The starting design is a 75-residue minibinder directed at the regulatory protein RecX from Helcococcus.

Target sequence: MQITKISYDEQRSLFNIQLDTDEKFNISYEIYEKFALKTDQILDVELYNILEKENDYQNAKKVAENYLNYKSRTTHELINKLKSVTKNEKSINKVIEYYKRLDILNDKRYAEEFIKVYLTMKNESMTKTKYKLMQKGISAKMIDSILEGYDREIEYENIKIIFEKKYKNKDLSDFKEKQKAFRYLSSRGFQYDAIKRILG

Starting design: GENELTLRVRFASEAAARAFRRSEAGHVQTFRLKNAGRKVAASLAGLASVEMKSRARYEGDELIIVAEPIKPGDD

Backbone model:
Amino acid sequence: MQITKISYDEQRSLFNIQLDTDEKFNISYEIYEKFALKTDQILDVELYNILEKENDYQNAKKVAENYLNYKSRTTHELINKLKSVTKNEKSINKVIEYYKRLDILNDKRYAEEFIKVYLTMKNESMTKTKYKLMQKGISAKMIDSILEGYDREIEYENIKIIFEKKYKNKDLSDFKEKQKAFRYLSSRGFQYDAIKRILG
Amino acid sequence: GENELTLRVRFASEAAARAFRRSEAGHVQTFRLKNAGRKVAASLAGLASVEMKSRARYEGDELIIVAEPIKPGDD
Repeated sequence: MQITKISYDEQRSLFNIQLDTDEKFNISYEIYEKFALKTDQILDVELYNILEKENDYQNAKKVAENYLNYKSRTTHELINKLKSVTKNEKSINKVIEYYKRLDILNDKRYAEEFIKVYLTMKNESMTKTKYKLMQKGISAKMIDSILEGYDREIEYENIKIIFEKKYKNKDLSDFKEKQKAFRYLSSRGFQYDAIKRILG
Repeated sequence: GENELTLRVRFASEAAARAFRRSEAGHVQTFRLKNAGRKVAASLAGLASVEMKSRARYEGDELIIVAEPIKPGDD
């Protein structure tokens, strides 16, 4: 395999290497200089594999850049996105480590903001909030640590708010209506003792 | 209300903006500016920053960042 063209993309600070196979590789300046890449150079298998892996990493990094620029993401979400474009686990790990080192990818920060919103603005239960964060790949240990900073009273207030929205003007002296309210609040993730404290 | 926030960053020149755009430091600062924009826009809209999306573009010597609420189907 032979290099037929080398060009430089100033916007991305990457070299574009074209082969006689019509393959195109995006290569860092470091790799370009390290291997003294030149037009008409013949690639052995080892150098070809180095360039292919570098290209895979650079393409994955661009996908991650666009994905992270749109909105906040968890590490798990980014890993899953990158798995859709490459099977090279080393490339995925390099991209993840790069963005973690820059503090652009930060699961603790993500979880802290999510928990604040769900508990104080959406009036959700701690149980449901934790479940949703675990589905995003945040560890139970990290979630529990953050939740320890919240007063249990917020859960009771959330029960009151959700109950008042759903059961305004209902007669809770009716056993069946009270039982329906317990089941509804339980389905929202509120614990029995917390619901009983508010509903009696 | 629109609940959209626009941030404009003016560089000394178009060449300075291009150099910033290409640098690793520029990419990092752009991420941080987008995050800050989402937080401010969320606060003004009574929303959370995780409910906001952002985008950036360059126009001459300016970097323009827009933050706005995520709508159903955007994700």

The binder lays its second helix across target residues L68, N69, Y99, L102 and I104. Its first helix reaches the target loop at E10 and Q11, its second strand pairs with the backbone of target Y70, and the loop before that strand meets target E113, V117 and K122. All structures here are computed predictions, and each effect is judged from the modelled interface rather than measured. Each mutant is compared with the parent sequence, meaning the best design up to that point.

## R22N and V28M

Binder R22 forms a salt bridge with target E10 and rests against Q11, while binder V28 contacts target L102. Replacing both lowers predicted affinity. The model cannot place this mutant reliably. Losing the charge pair or crowding L102 could be responsible, but the two effects cannot be separated.

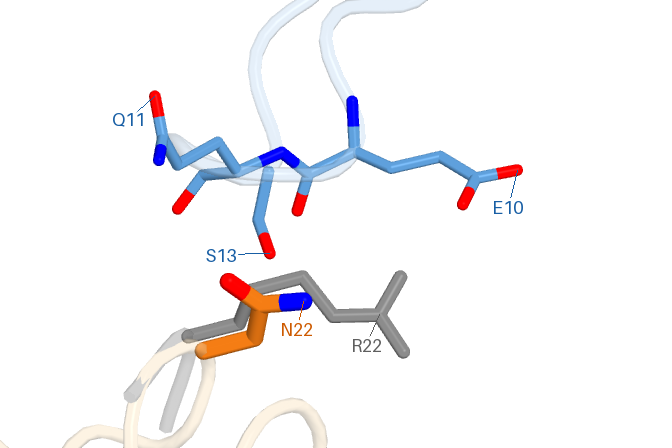
R22N overlaid on the parent's pose near target E10, Q11 and S13, with the old side chain gray, the new one orange and target residues blue. Throughout, dashed lines are the polar contacts of just the one model drawn; the text counts only contacts that most of the models share.

## E51D and K53F

Binder E51 pairs with the charge of target K122, and binder K53 lies against target Y70. The double mutant is a poorer predicted binder, and its position is uncertain. The shorter aspartate may fall short of K122, or the rigid phenylalanine may fit badly beside Y70.

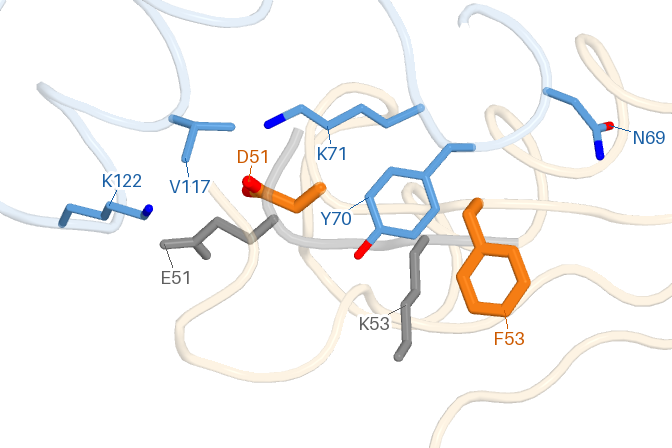
E51D and K53F with target N69, Y70, K71, V117 and K122.

## V28N

This replacement puts a polar amide in the second helix, where valine meets target L102. It is predicted to destabilize the complex. No dependable binding geometry emerges, but asparagine is plausibly a poor partner for a nonpolar leucine.

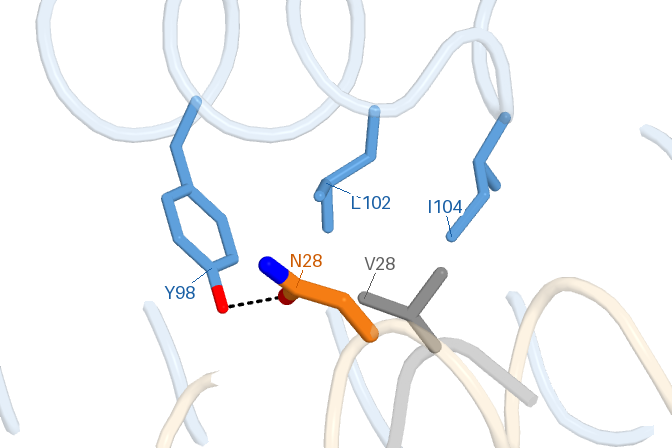
V28N beside target Y98, L102 and I104.

## R21Y

Binder R21, in the first helix, only grazes target Q11. With tyrosine here, predicted affinity is much lower. The model finds no convincing arrangement of the complex, and the slight original contact does not explain so large a loss.

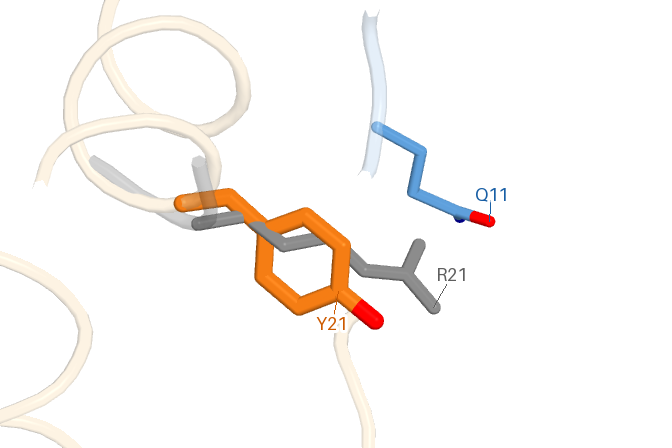
R21Y overlaid on the parent's pose next to target Q11.

## F31P

Binder F31 projects from the second helix onto target E65, L68, N69, Y99 and I104. Proline in its place is predicted to be damaging and leaves the docking unresolved. It removes a broad contact surface and, having no backbone amide hydrogen, probably disturbs the helix as well.

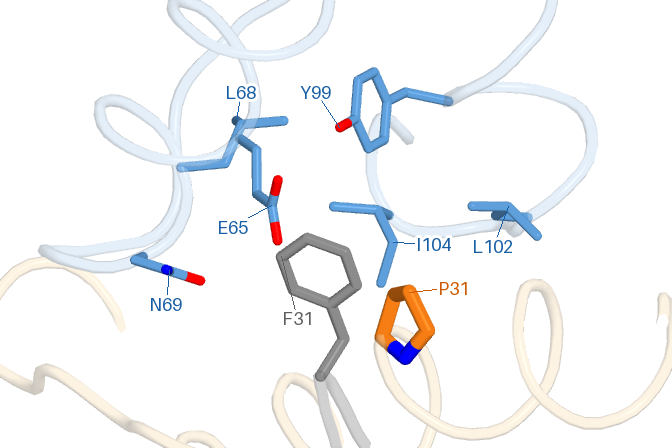
F31P among target E65, L68, N69, Y99, L102 and I104.

## F31I

The same phenylalanine, over the patch around target L68 and I104, now becomes isoleucine. Predicted affinity is much higher, and this mutant becomes the parent sequence. Binder I31 keeps the contacts with L68 and I104. Elsewhere, binder E24 gains a salt bridge with target K61, and binder S54 loses its hydrogen bond to the backbone of target N69. A smaller hydrophobic side chain may let the helix settle more favorably.

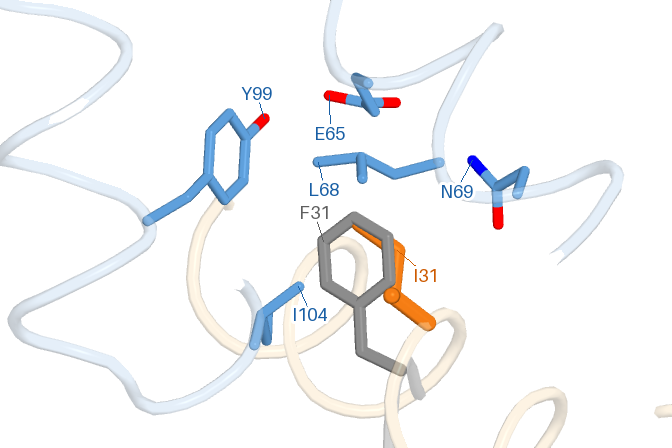
F31I with target E65, L68, N69, Y99 and I104.

## K34H

One helical turn along, binder K34 touches target N69 and hydrogen-bonds to it. Histidine is predicted to be advantageous and is carried forward. H34 stays against N69 but bonds to its backbone. Binder S54 regains its own bond to that backbone, and binder I31 reaches target Y99, suggesting that the compact ring seats this region better than a flexible lysine.

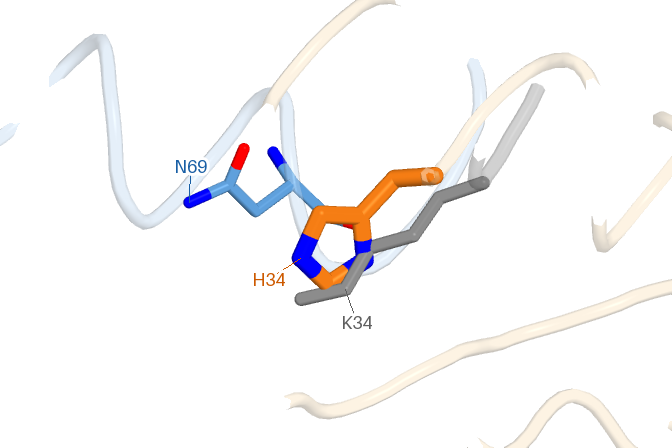
K34H beside target N69.

## H27K

Binder H27, in the second helix, hydrogen-bonds to target S13 and the Q11 backbone, and contacts target R12 and E65. Lysine leaves predicted affinity essentially unchanged, so the parent sequence is retained. K27 bonds to the R12 backbone and still lies against E65, apparently an even exchange of polar contacts.

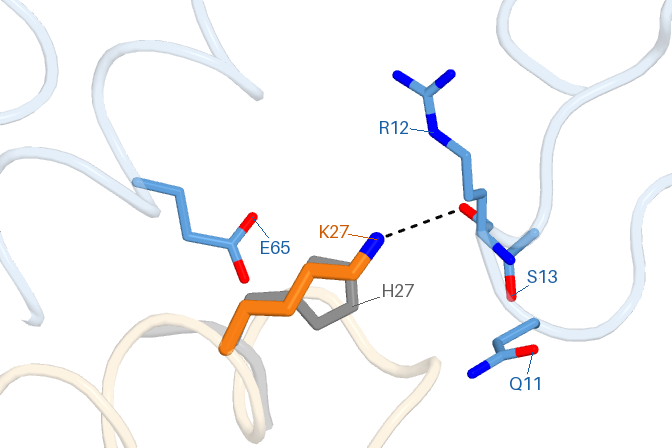
H27K with target Q11, R12, S13 and E65.

## R21P

In the current parent sequence, binder R21 brushes target E10, Q11 and S13. The proline mutant is far less likely to bind, by the model, and has no trustworthy placement. Proline may distort the first helix, but tyrosine is also very damaging here, so arginine may have a role that its target contacts do not reveal.

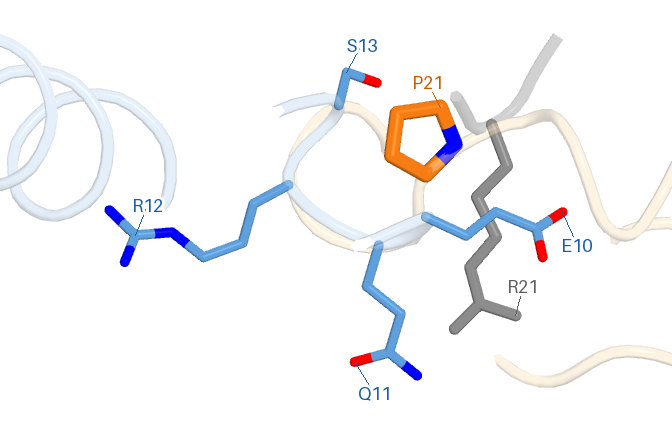
R21P overlaid on the parent's pose near target E10, Q11, R12 and S13.

## H27E and T30A

Binder H27 spans target E65 and the stretch from Q11 to S13, whereas binder T30 makes only marginal contact with target N69. Together, the replacements give a poorer predicted binder. E27 loses the histidine's hydrogen bonds and brings a negative charge close to E65, while A30 remains peripheral. The change at position 27 is the likelier cause, although neither replacement is tested alone.

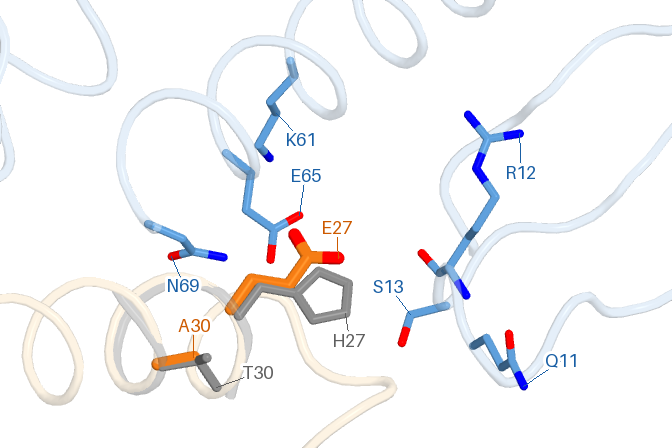
H27E and T30A with target Q11, R12, S13, K61, E65 and N69.

## I31W

Tryptophan replaces binder I31, which now contacts target E65, L68, Y99 and I104. Predicted affinity falls. W31 retains only L68 and I104, and other links disappear: binder E24 to target K61, binder H27 to target R12, and binder R32 to the backbone of target L102. The bulky ring probably displaces the helix, consistent with isoleucine also outperforming phenylalanine.

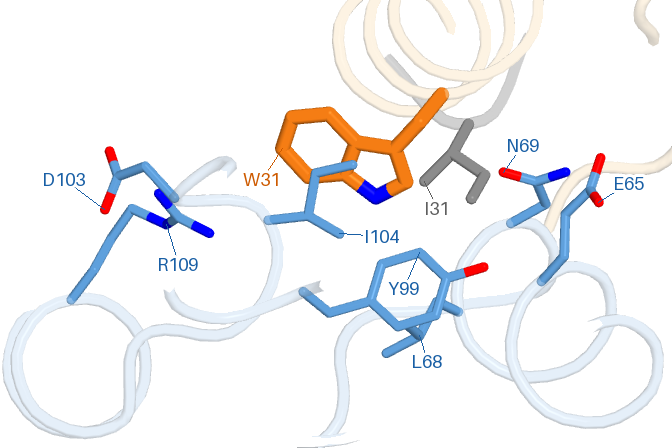
I31W amid target residues including E65, L68, Y99 and I104.

## S54V

Binder S54, in the second strand, hydrogen-bonds to the backbone of target N69 and pairs its own backbone with that of target Y70. Valine is predicted to destabilize the complex severely. The Y70 pairing survives, but binder positions 54 and 34 both lose their bonds to N69. New contacts from binder R22 to target Q11 and binder R38 to the Y70 backbone do not compensate. The serine hydroxyl appears to support a polar network that valine cannot join.

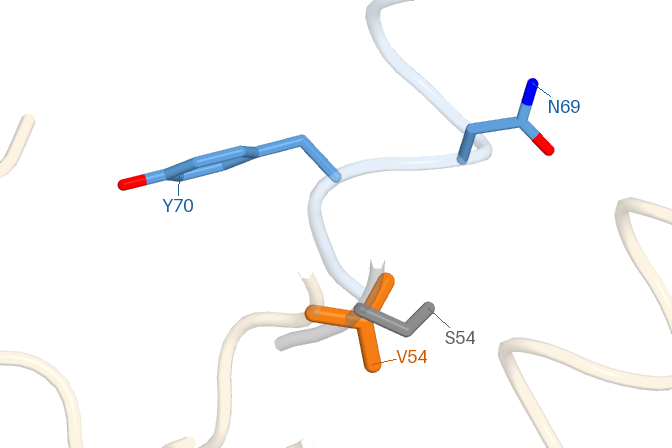
S54V beside target N69 and Y70.

## H27K and V50S

Lysine again replaces binder H27 between target Q11 and E65, while serine replaces binder V50, a loop residue resting on target Y110. This mutant is a better predicted binder, and both replacements enter the parent sequence. K27 bonds to the backbones of target Q11 and R12, S50 stays against Y110, and binder R22 gains contact with Q11. Because H27K alone is neutral, the gain seems to require V50S, by itself or together with the lysine. The contact at position 50 does not show why.

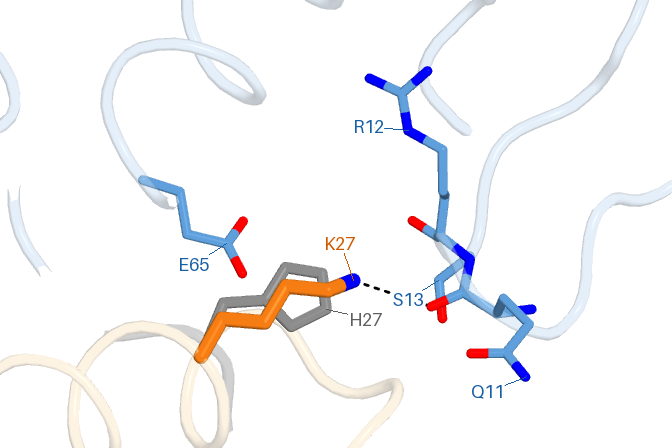
The H27K replacement near target Q11, R12, S13 and E65.

## R32V

Binder R32 donates a hydrogen bond from the second helix to the backbone of target L102. Valine is predicted to be tolerated, with no clear gain, and is not kept. V32 makes no persistent target contact, which suggests that the lost bond contributes little.

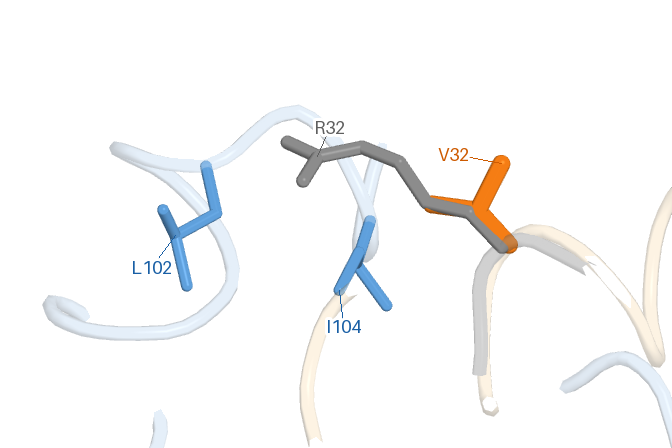
R32V near target L102 and I104.

## A12K and K27R

Binder A12 sits in a loop without a stable target contact, while binder K27 bonds to the backbones of target Q11 and R12. Predicted affinity is about the same after both replacements, and the parent sequence stands. K12 remains unengaged, R27 exchanges the backbone bonds for a salt bridge with target E65, and binder E24 gains packing against target Y98. These gains and losses may cancel.

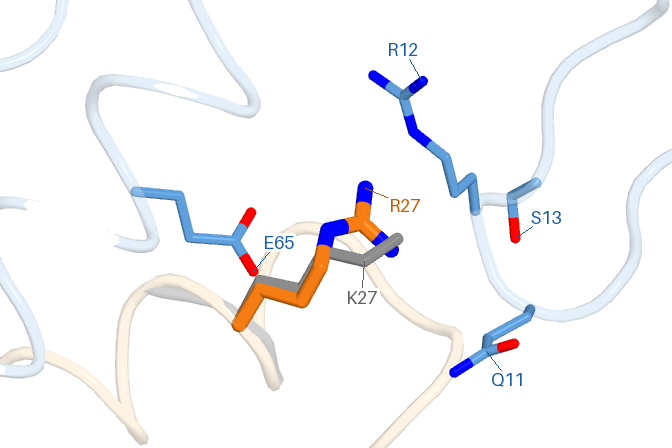
K27R with target Q11, R12, S13 and E65.

## R22A

Binder R22 contacts target E10 and Q11, forms a salt bridge with E10, and bonds through its backbone to target S13. The alanine mutant is about as likely to bind, by the model, and is not adopted. A22 keeps the Q11 contact and the S13 bond, so the salt bridge appears dispensable in this background. That also cautions against blaming lost charge for the result of R22N with V28M.

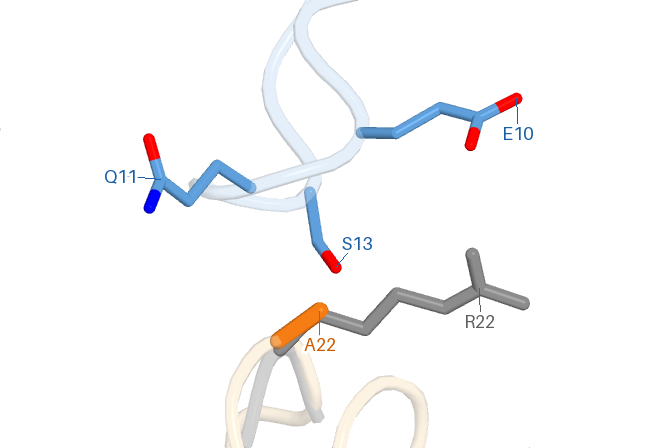
R22A beside target E10, Q11 and S13.

## The best design and what the target favors

The best design carries H27K, F31I, K34H and V50S. Its predicted affinity is much higher than that of the starting design, and its interface is modelled with confidence.

Final sequence: GENELTLRVRFASEAAARAFRRSEAGKVQTIRLHNAGRKVAASLAGLASSEMKSRARYEGDELIIVAEPIKPGDD

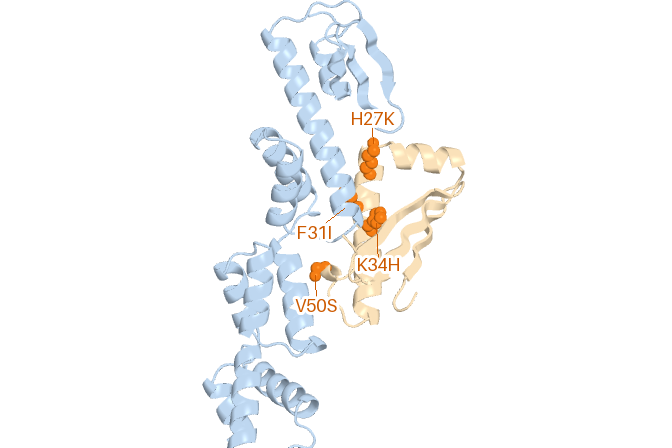
The whole final complex, with the target pale blue, the binder pale orange and side chains that differ from the start as orange spheres.

The predictions favor a second helix with modestly sized hydrophobic side chains: isoleucine at binder position 31 against target L68, Y99 and I104, and valine at 28 against target L102. Beside this patch, they favor hydrogen bonds to the target backbone, with binder H34 and S54 engaging N69. Binder position 27 accepts histidine, lysine or arginine near target E65, and serine at 50 is favored alongside lysine at 27. Arginine is best retained at binder position 21, although the arginines at 22 and 32 appear replaceable. On the binder, the predictions disfavor aromatic bulk at 31, proline at 21 or 31, tyrosine at 21, asparagine at 28, valine at 54 and probably a negative charge at 27.